A binder for this DUF3263 domain-containing protein from Actinomycetota faces a mostly helical surface where acidic and basic side chains lie among leucines and alanines. It must cover the nonpolar patches without stranding nearby charges away from water. None of the binders here has been made or assayed; all structures and outcomes are computed.

Target: MTDLDTVPLTDRDRAILDFERSWWTRGGVKETAIGEELELSASRYYALLAEIMDMPAAMDHDPLLVRRLRRLRDARRRSRAAGAEAARDADAGGRP

Starting antibody Fv: VH: QVQLQQSGAEVMKPGASVKISCKGTGYIFTDSFMEWVKQRPGHGLERIGEINPENGVPNYNEKFRGKATFTADKSSKTAYMQLSSLTSEDSAVYYCARVPVGGISMDYWGQGTSVTVSS VL: DVLMTQTPLSLPVSLGDQASISCRSSQSLQYRRGINFLEWYLQKPGQSPKLLIYKASTRASGVPDRFSGSGSGTDFTLKISRVEAEDLGVYYCFQSLKLPGTFGGGTKLEIK

Numbering is sequential along each chain. Binder residues are marked HC (heavy chain) or LC (light chain); unmarked residues are the target's. The starting Fv is the first lead.

The first mutant is HC E35->V / LC L99->Y. The glutamate grazes S43, and the leucine, in CDR-L3, rests against L40 and S41. The pair is predicted to be harmless but is not kept. The valine finds no steady partner, and the tyrosine retains only S41.

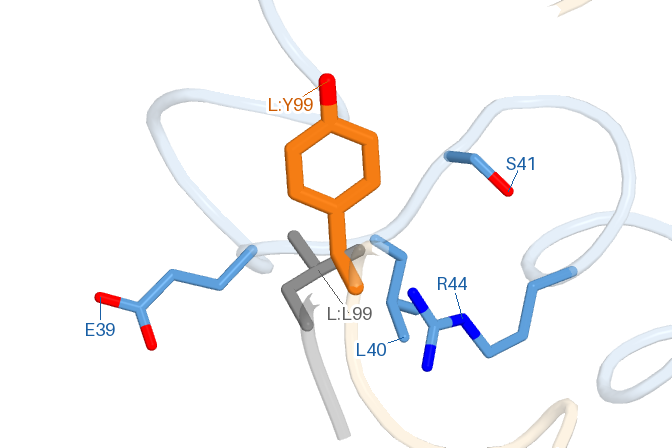
LC L99->Y near target E39, L40, S41 and R44, with the old side chain gray, the new orange and the target blue. In every panel, a dashed line is a polar contact in that particular model; only those that persist from model to model count as bonds in the text.

In HC F33->H / HC E50->Q, the CDR-H1 phenylalanine covers A42, S43 and Y46, while the CDR-H2 glutamate hydrogen-bonds to the backbone of A42 and S43 and to the serine's side chain. Predicted affinity falls, and the binder cannot be placed reliably. Weakening a nonpolar cover and a charged acceptor together may undermine their shared site.

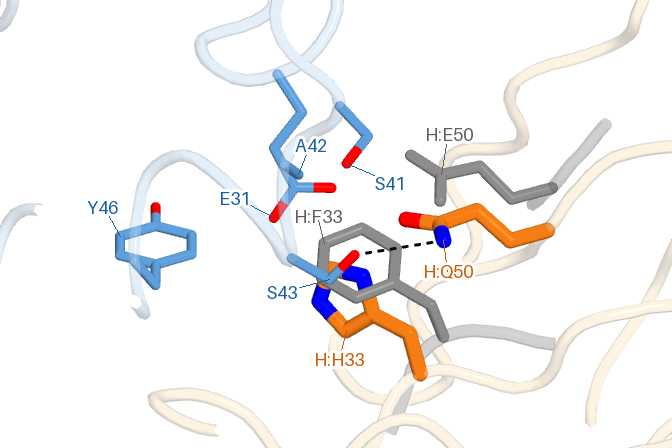
HC F33->H / HC E50->Q beside target A42, S43 and Y46.

HC E50->Q / HC V99->T changes that glutamate alongside a CDR-H3 valine that brushes S43. This mutant scores below the current lead. Glutamine keeps the hydrogen bonds and threonine settles against S43, so the contacts do not explain the loss. A neutral amide may simply be a weaker acceptor than a carboxylate.

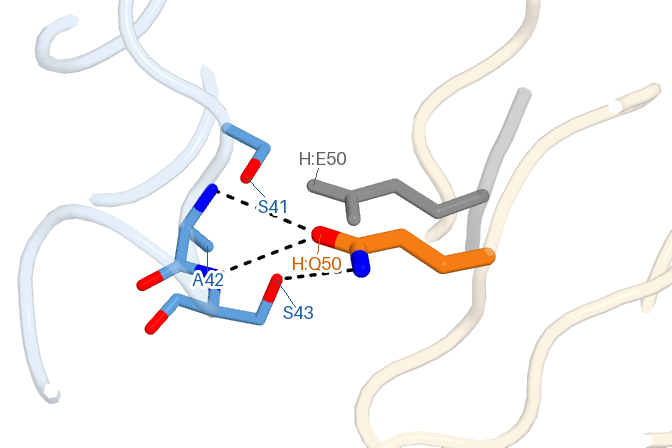
HC E50->Q with target S41, A42 and S43.

HC F33->W / HC G102->F / LC R32->W / LC R33->H alters the ring over Y46, a glycine skirting Y46, A47 and A50, and two CDR-L1 arginines. LC R32 pairs with D13 and touches V7 and M55; LC R33 pairs with D3. By the model, the mutant is far less likely to bind. No dependable pose emerges, perhaps because bulk is added while salt-bridging charges are removed.

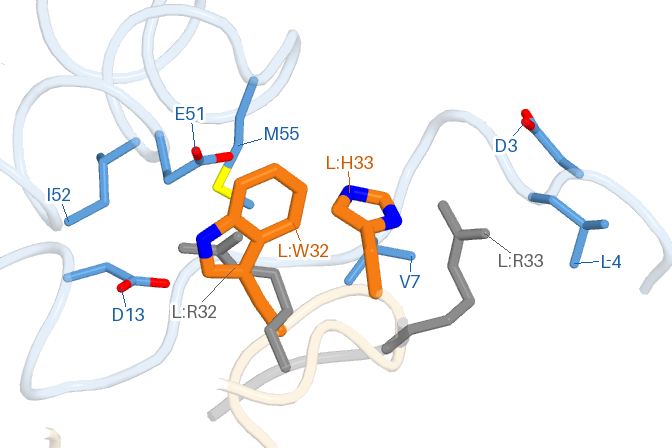
LC R32->W / LC R33->H near target D3, V7, D13 and M55.

HC F33->N / LC R33->K revisits the ring over A42, S43 and Y46 and the partner of D3. The combination is predicted to be harmful, and its placement is uncertain. Since lysine preserves the charge, the missing ring is the likelier cause.

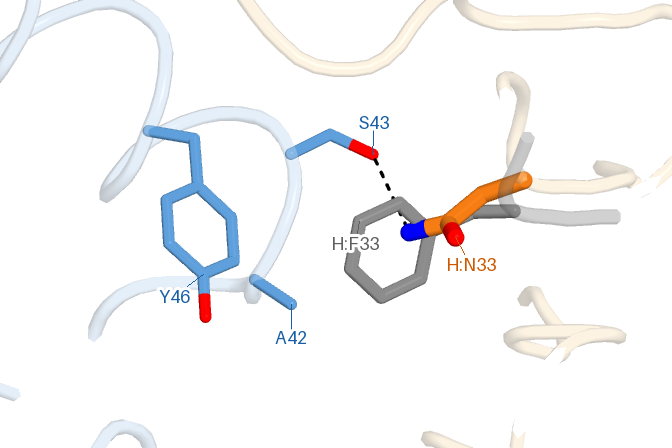
HC F33->N facing target A42, S43 and Y46.

HC V57->T / LC Y31->H concerns a valine touching V29 and E31, and a tyrosine that lies against R12, D13 and L48 and hydrogen-bonds to D13. Predicted affinity holds level, so the current lead stays. Threonine keeps only E31, while histidine preserves the hydrogen bond and the R12 and L48 contacts, apparently standing in well for tyrosine.

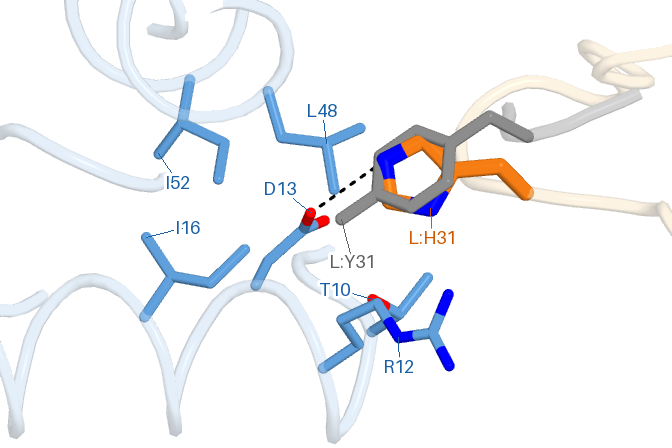
LC Y31->H among target R12, D13 and L48.

HC N59->Y / HC G102->I enlarges an asparagine touching S41 and the glycine near Y46, A47 and A50. The modelled interface deteriorates sharply, leaving no trustworthy arrangement. Either side chain might crowd the target.

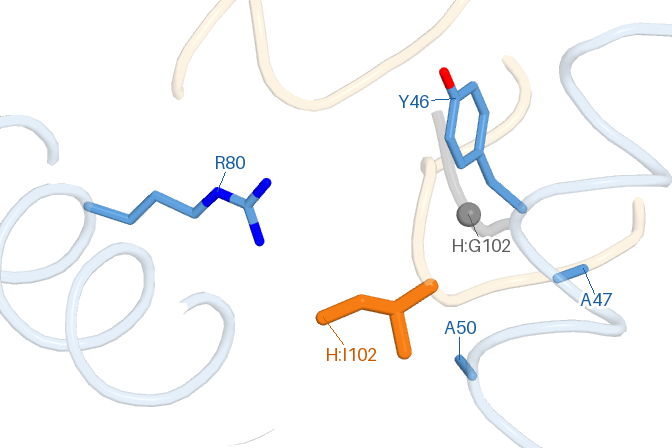
HC G102->I opposite target Y46, A47 and A50.

In HC N52->F / LC Q30->E, the CDR-H2 asparagine hydrogen-bonds to E31, and the glutamine has no lasting contact. Predicted affinity rises, and this becomes the current lead. Phenylalanine lies against E31, LC E30 stays unengaged, and HC V101 reaches R76. Covering the glutamate's carbon chain may be worth more than the hydrogen bond, though neither change is tried alone.

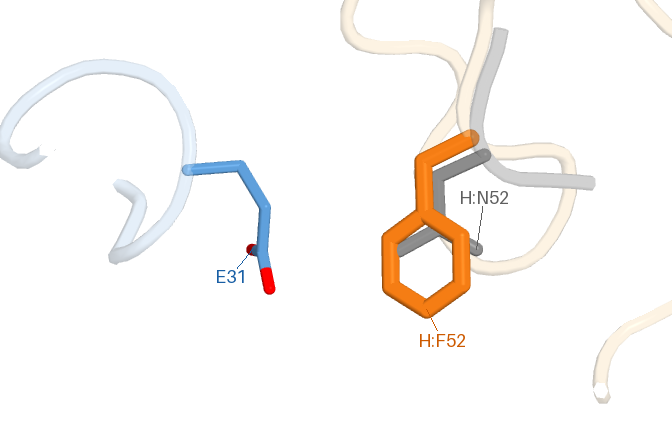
HC N52->F against target E31.

HC F33->L / HC E35->Y / HC V57->L / HC G103->L replaces the ring over Y46, the glutamate near S43, the valine on E31 and a glycine close to S43 and A47. The mutant scores far below the current lead and has no settled pose. Reshaping so much around S43 plausibly spoils the fit.

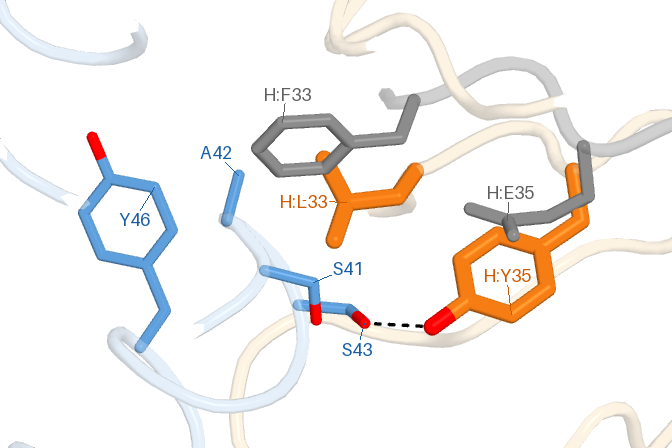
HC F33->L / HC E35->Y around target A42, S43 and Y46.

HC V101->I / HC G103->S / LC Y31->F / LC I35->L involves a valine against Y46 and R76, the same glycine, the tyrosine bonded to D13 and an isoleucine grazing E51. The modelled interface improves, and all four changes carry forward. HC I101 adds a backbone hydrogen bond with R80, LC F31 meets L48 and I52, and LC L35 rests on E51; the serine contributes little contact. Closer nonpolar packing seems to outweigh losing both the tyrosine's hydrogen bond and LC R32's salt bridge to D13.

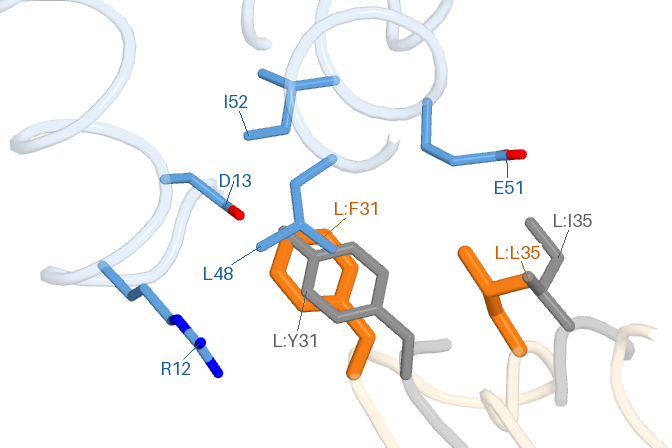
LC Y31->F / LC I35->L near target D13, L48, E51 and I52.

LC F37->L / LC G101->E changes a ring touching L48 and a CDR-L3 glycine without a regular partner. This mutant is more likely to bind, by the model, and becomes the current lead. Leucine retains L48, while the new glutamate hydrogen-bonds to S41 and forms a salt bridge with R44. HC E35 now engages S43 and R44 too, although HC N59 leaves S41 and some other R44 contacts lapse. Surrounding the arginine with carboxylates is a plausible source of the gain.

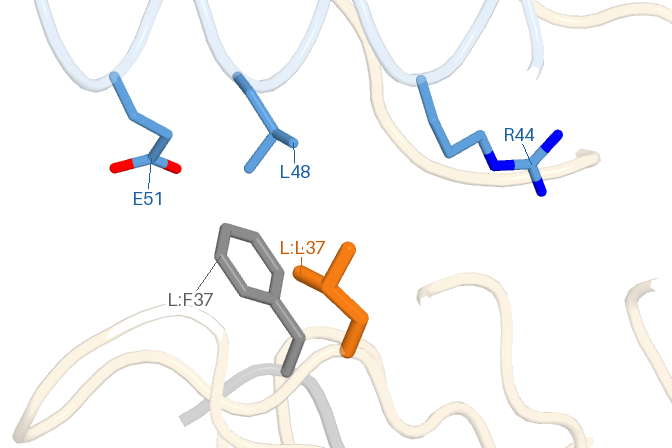
LC F37->L with target R44, L48 and E51.

In HC S32->A / HC I104->L, the serine has no consistent contact, while the isoleucine touches A47 and makes a backbone hydrogen bond with R44. The mutant scores level with the current lead and is set aside. Alanine remains idle and leucine reproduces both interactions, as might be expected of an isomer, though HC V57 slips off E31.

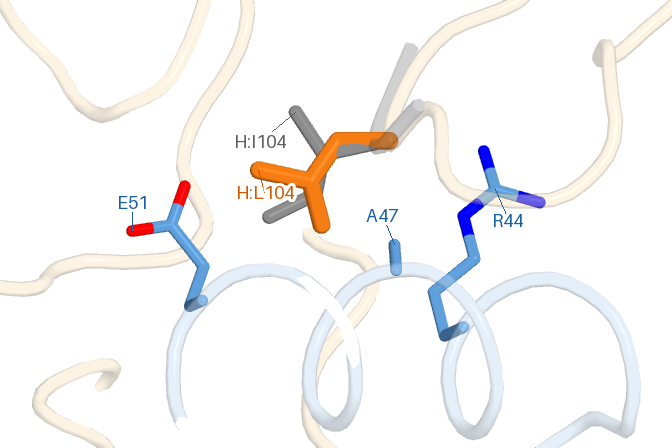
HC I104->L beside target R44 and A47.

HC I104->L / LC L99->R repeats that change and replaces the leucine now lying along E39, L40 and S41. The pair is predicted to be harmless, and the current lead stands. Arginine keeps those neighbors and hydrogen-bonds to the G35 backbone, and CDR-L1 gains backbone hydrogen bonds with R12. However, LC E39 and LC E101 lose their salt bridges to R44, so gains and losses may cancel.

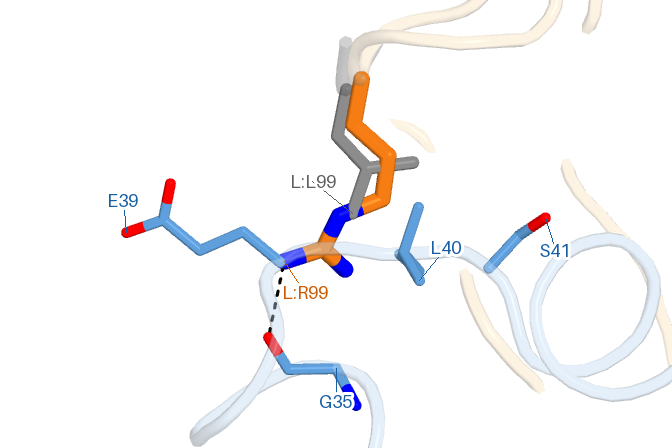
LC L99->R along target G35, E39, L40 and S41.

HC N59->H / HC G102->L takes an asparagine now only skimming E31 and T32, and the glycine near Y46, A47 and A50. Predicted affinity hardly moves, and neither change is retained. Histidine brushes G35, leucine reaches Y46, A50 and R73, and HC F52 loses E31. The earlier failures involving HC G102 therefore need not mean that only glycine fits.

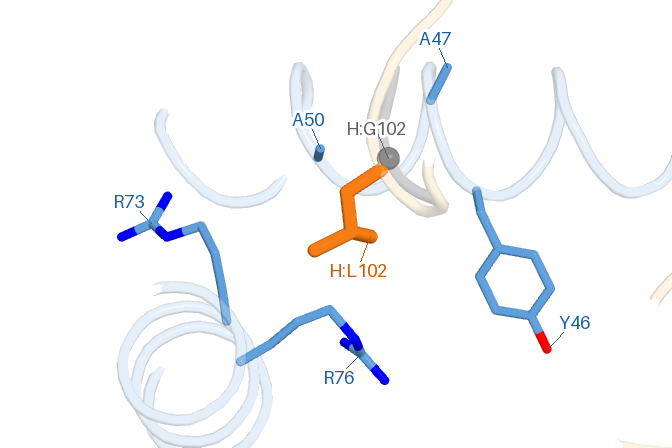
HC G102->L near target Y46, A50 and R73.

HC S103->V / LC F31->K changes the serine near S43 and A47 and the ring now nestled against R12, I16 and L48. The modelled interface deteriorates. Valine adds little, while lysine pairs with D13 but gives up I16 and brings its positive charge close to R12. LC L35 and HC V57 also lose contacts. Repulsion and poorer packing probably cost more than the salt bridge returns.

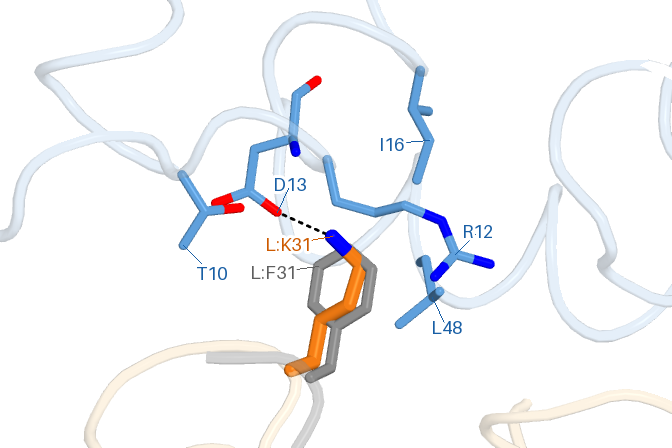
LC F31->K among target R12, D13, I16 and L48.

The best design overall carries HC N52->F / HC V101->I / HC G103->S / LC Q30->E / LC Y31->F / LC I35->L / LC F37->L / LC G101->E. It scores far above the starting Fv, with a confidently predicted interface.

Final Fv: VH: QVQLQQSGAEVMKPGASVKISCKGTGYIFTDSFMEWVKQRPGHGLERIGEIFPENGVPNYNEKFRGKATFTADKSSKTAYMQLSSLTSEDSAVYYCARVPIGSISMDYWGQGTSVTVSS VL: DVLMTQTPLSLPVSLGDQASISCRSSQSLEFRRGLNLLEWYLQKPGQSPKLLIYKASTRASGVPDRFSGSGSGTDFTLKISRVEAEDLGVYYCFQSLKLPETFGGGTKLEIK

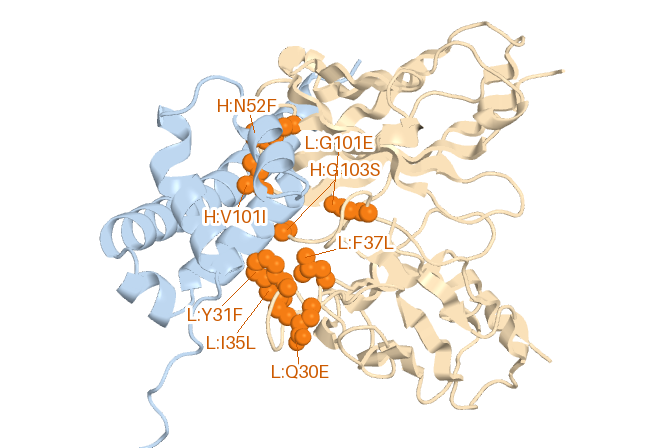
The final complex, with the target pale blue, the binder pale orange and changed side chains as orange spheres.

The predictions favor a binder centered on the target's stretch from S41 to L48. HC F33 covers A42, S43 and Y46, and HC E50 accepts hydrogen bonds from A42 and S43. Every mutant changing either fares worse, although always with other changes present. Carboxylates at HC 35, LC 39 and LC 101 complement R44.

Around this center, the model prefers phenylalanine at HC 52 against E31, isoleucine at HC 101 against Y46 and R76, and an uncharged ring at LC 31 with leucines at LC 35 and LC 37 around L48 and E51. Salt bridges line the rim: HC D31 with R76 and R80, LC R32 with D13, and LC K55 with E51. HC 104 accepts either leucine or isoleucine, and LC 99 tolerates varied side chains. The predictions argue against neutralizing HC E50, placing a positive charge at LC 31 beside R12, or adding several bulky residues at once near S43 and Y46.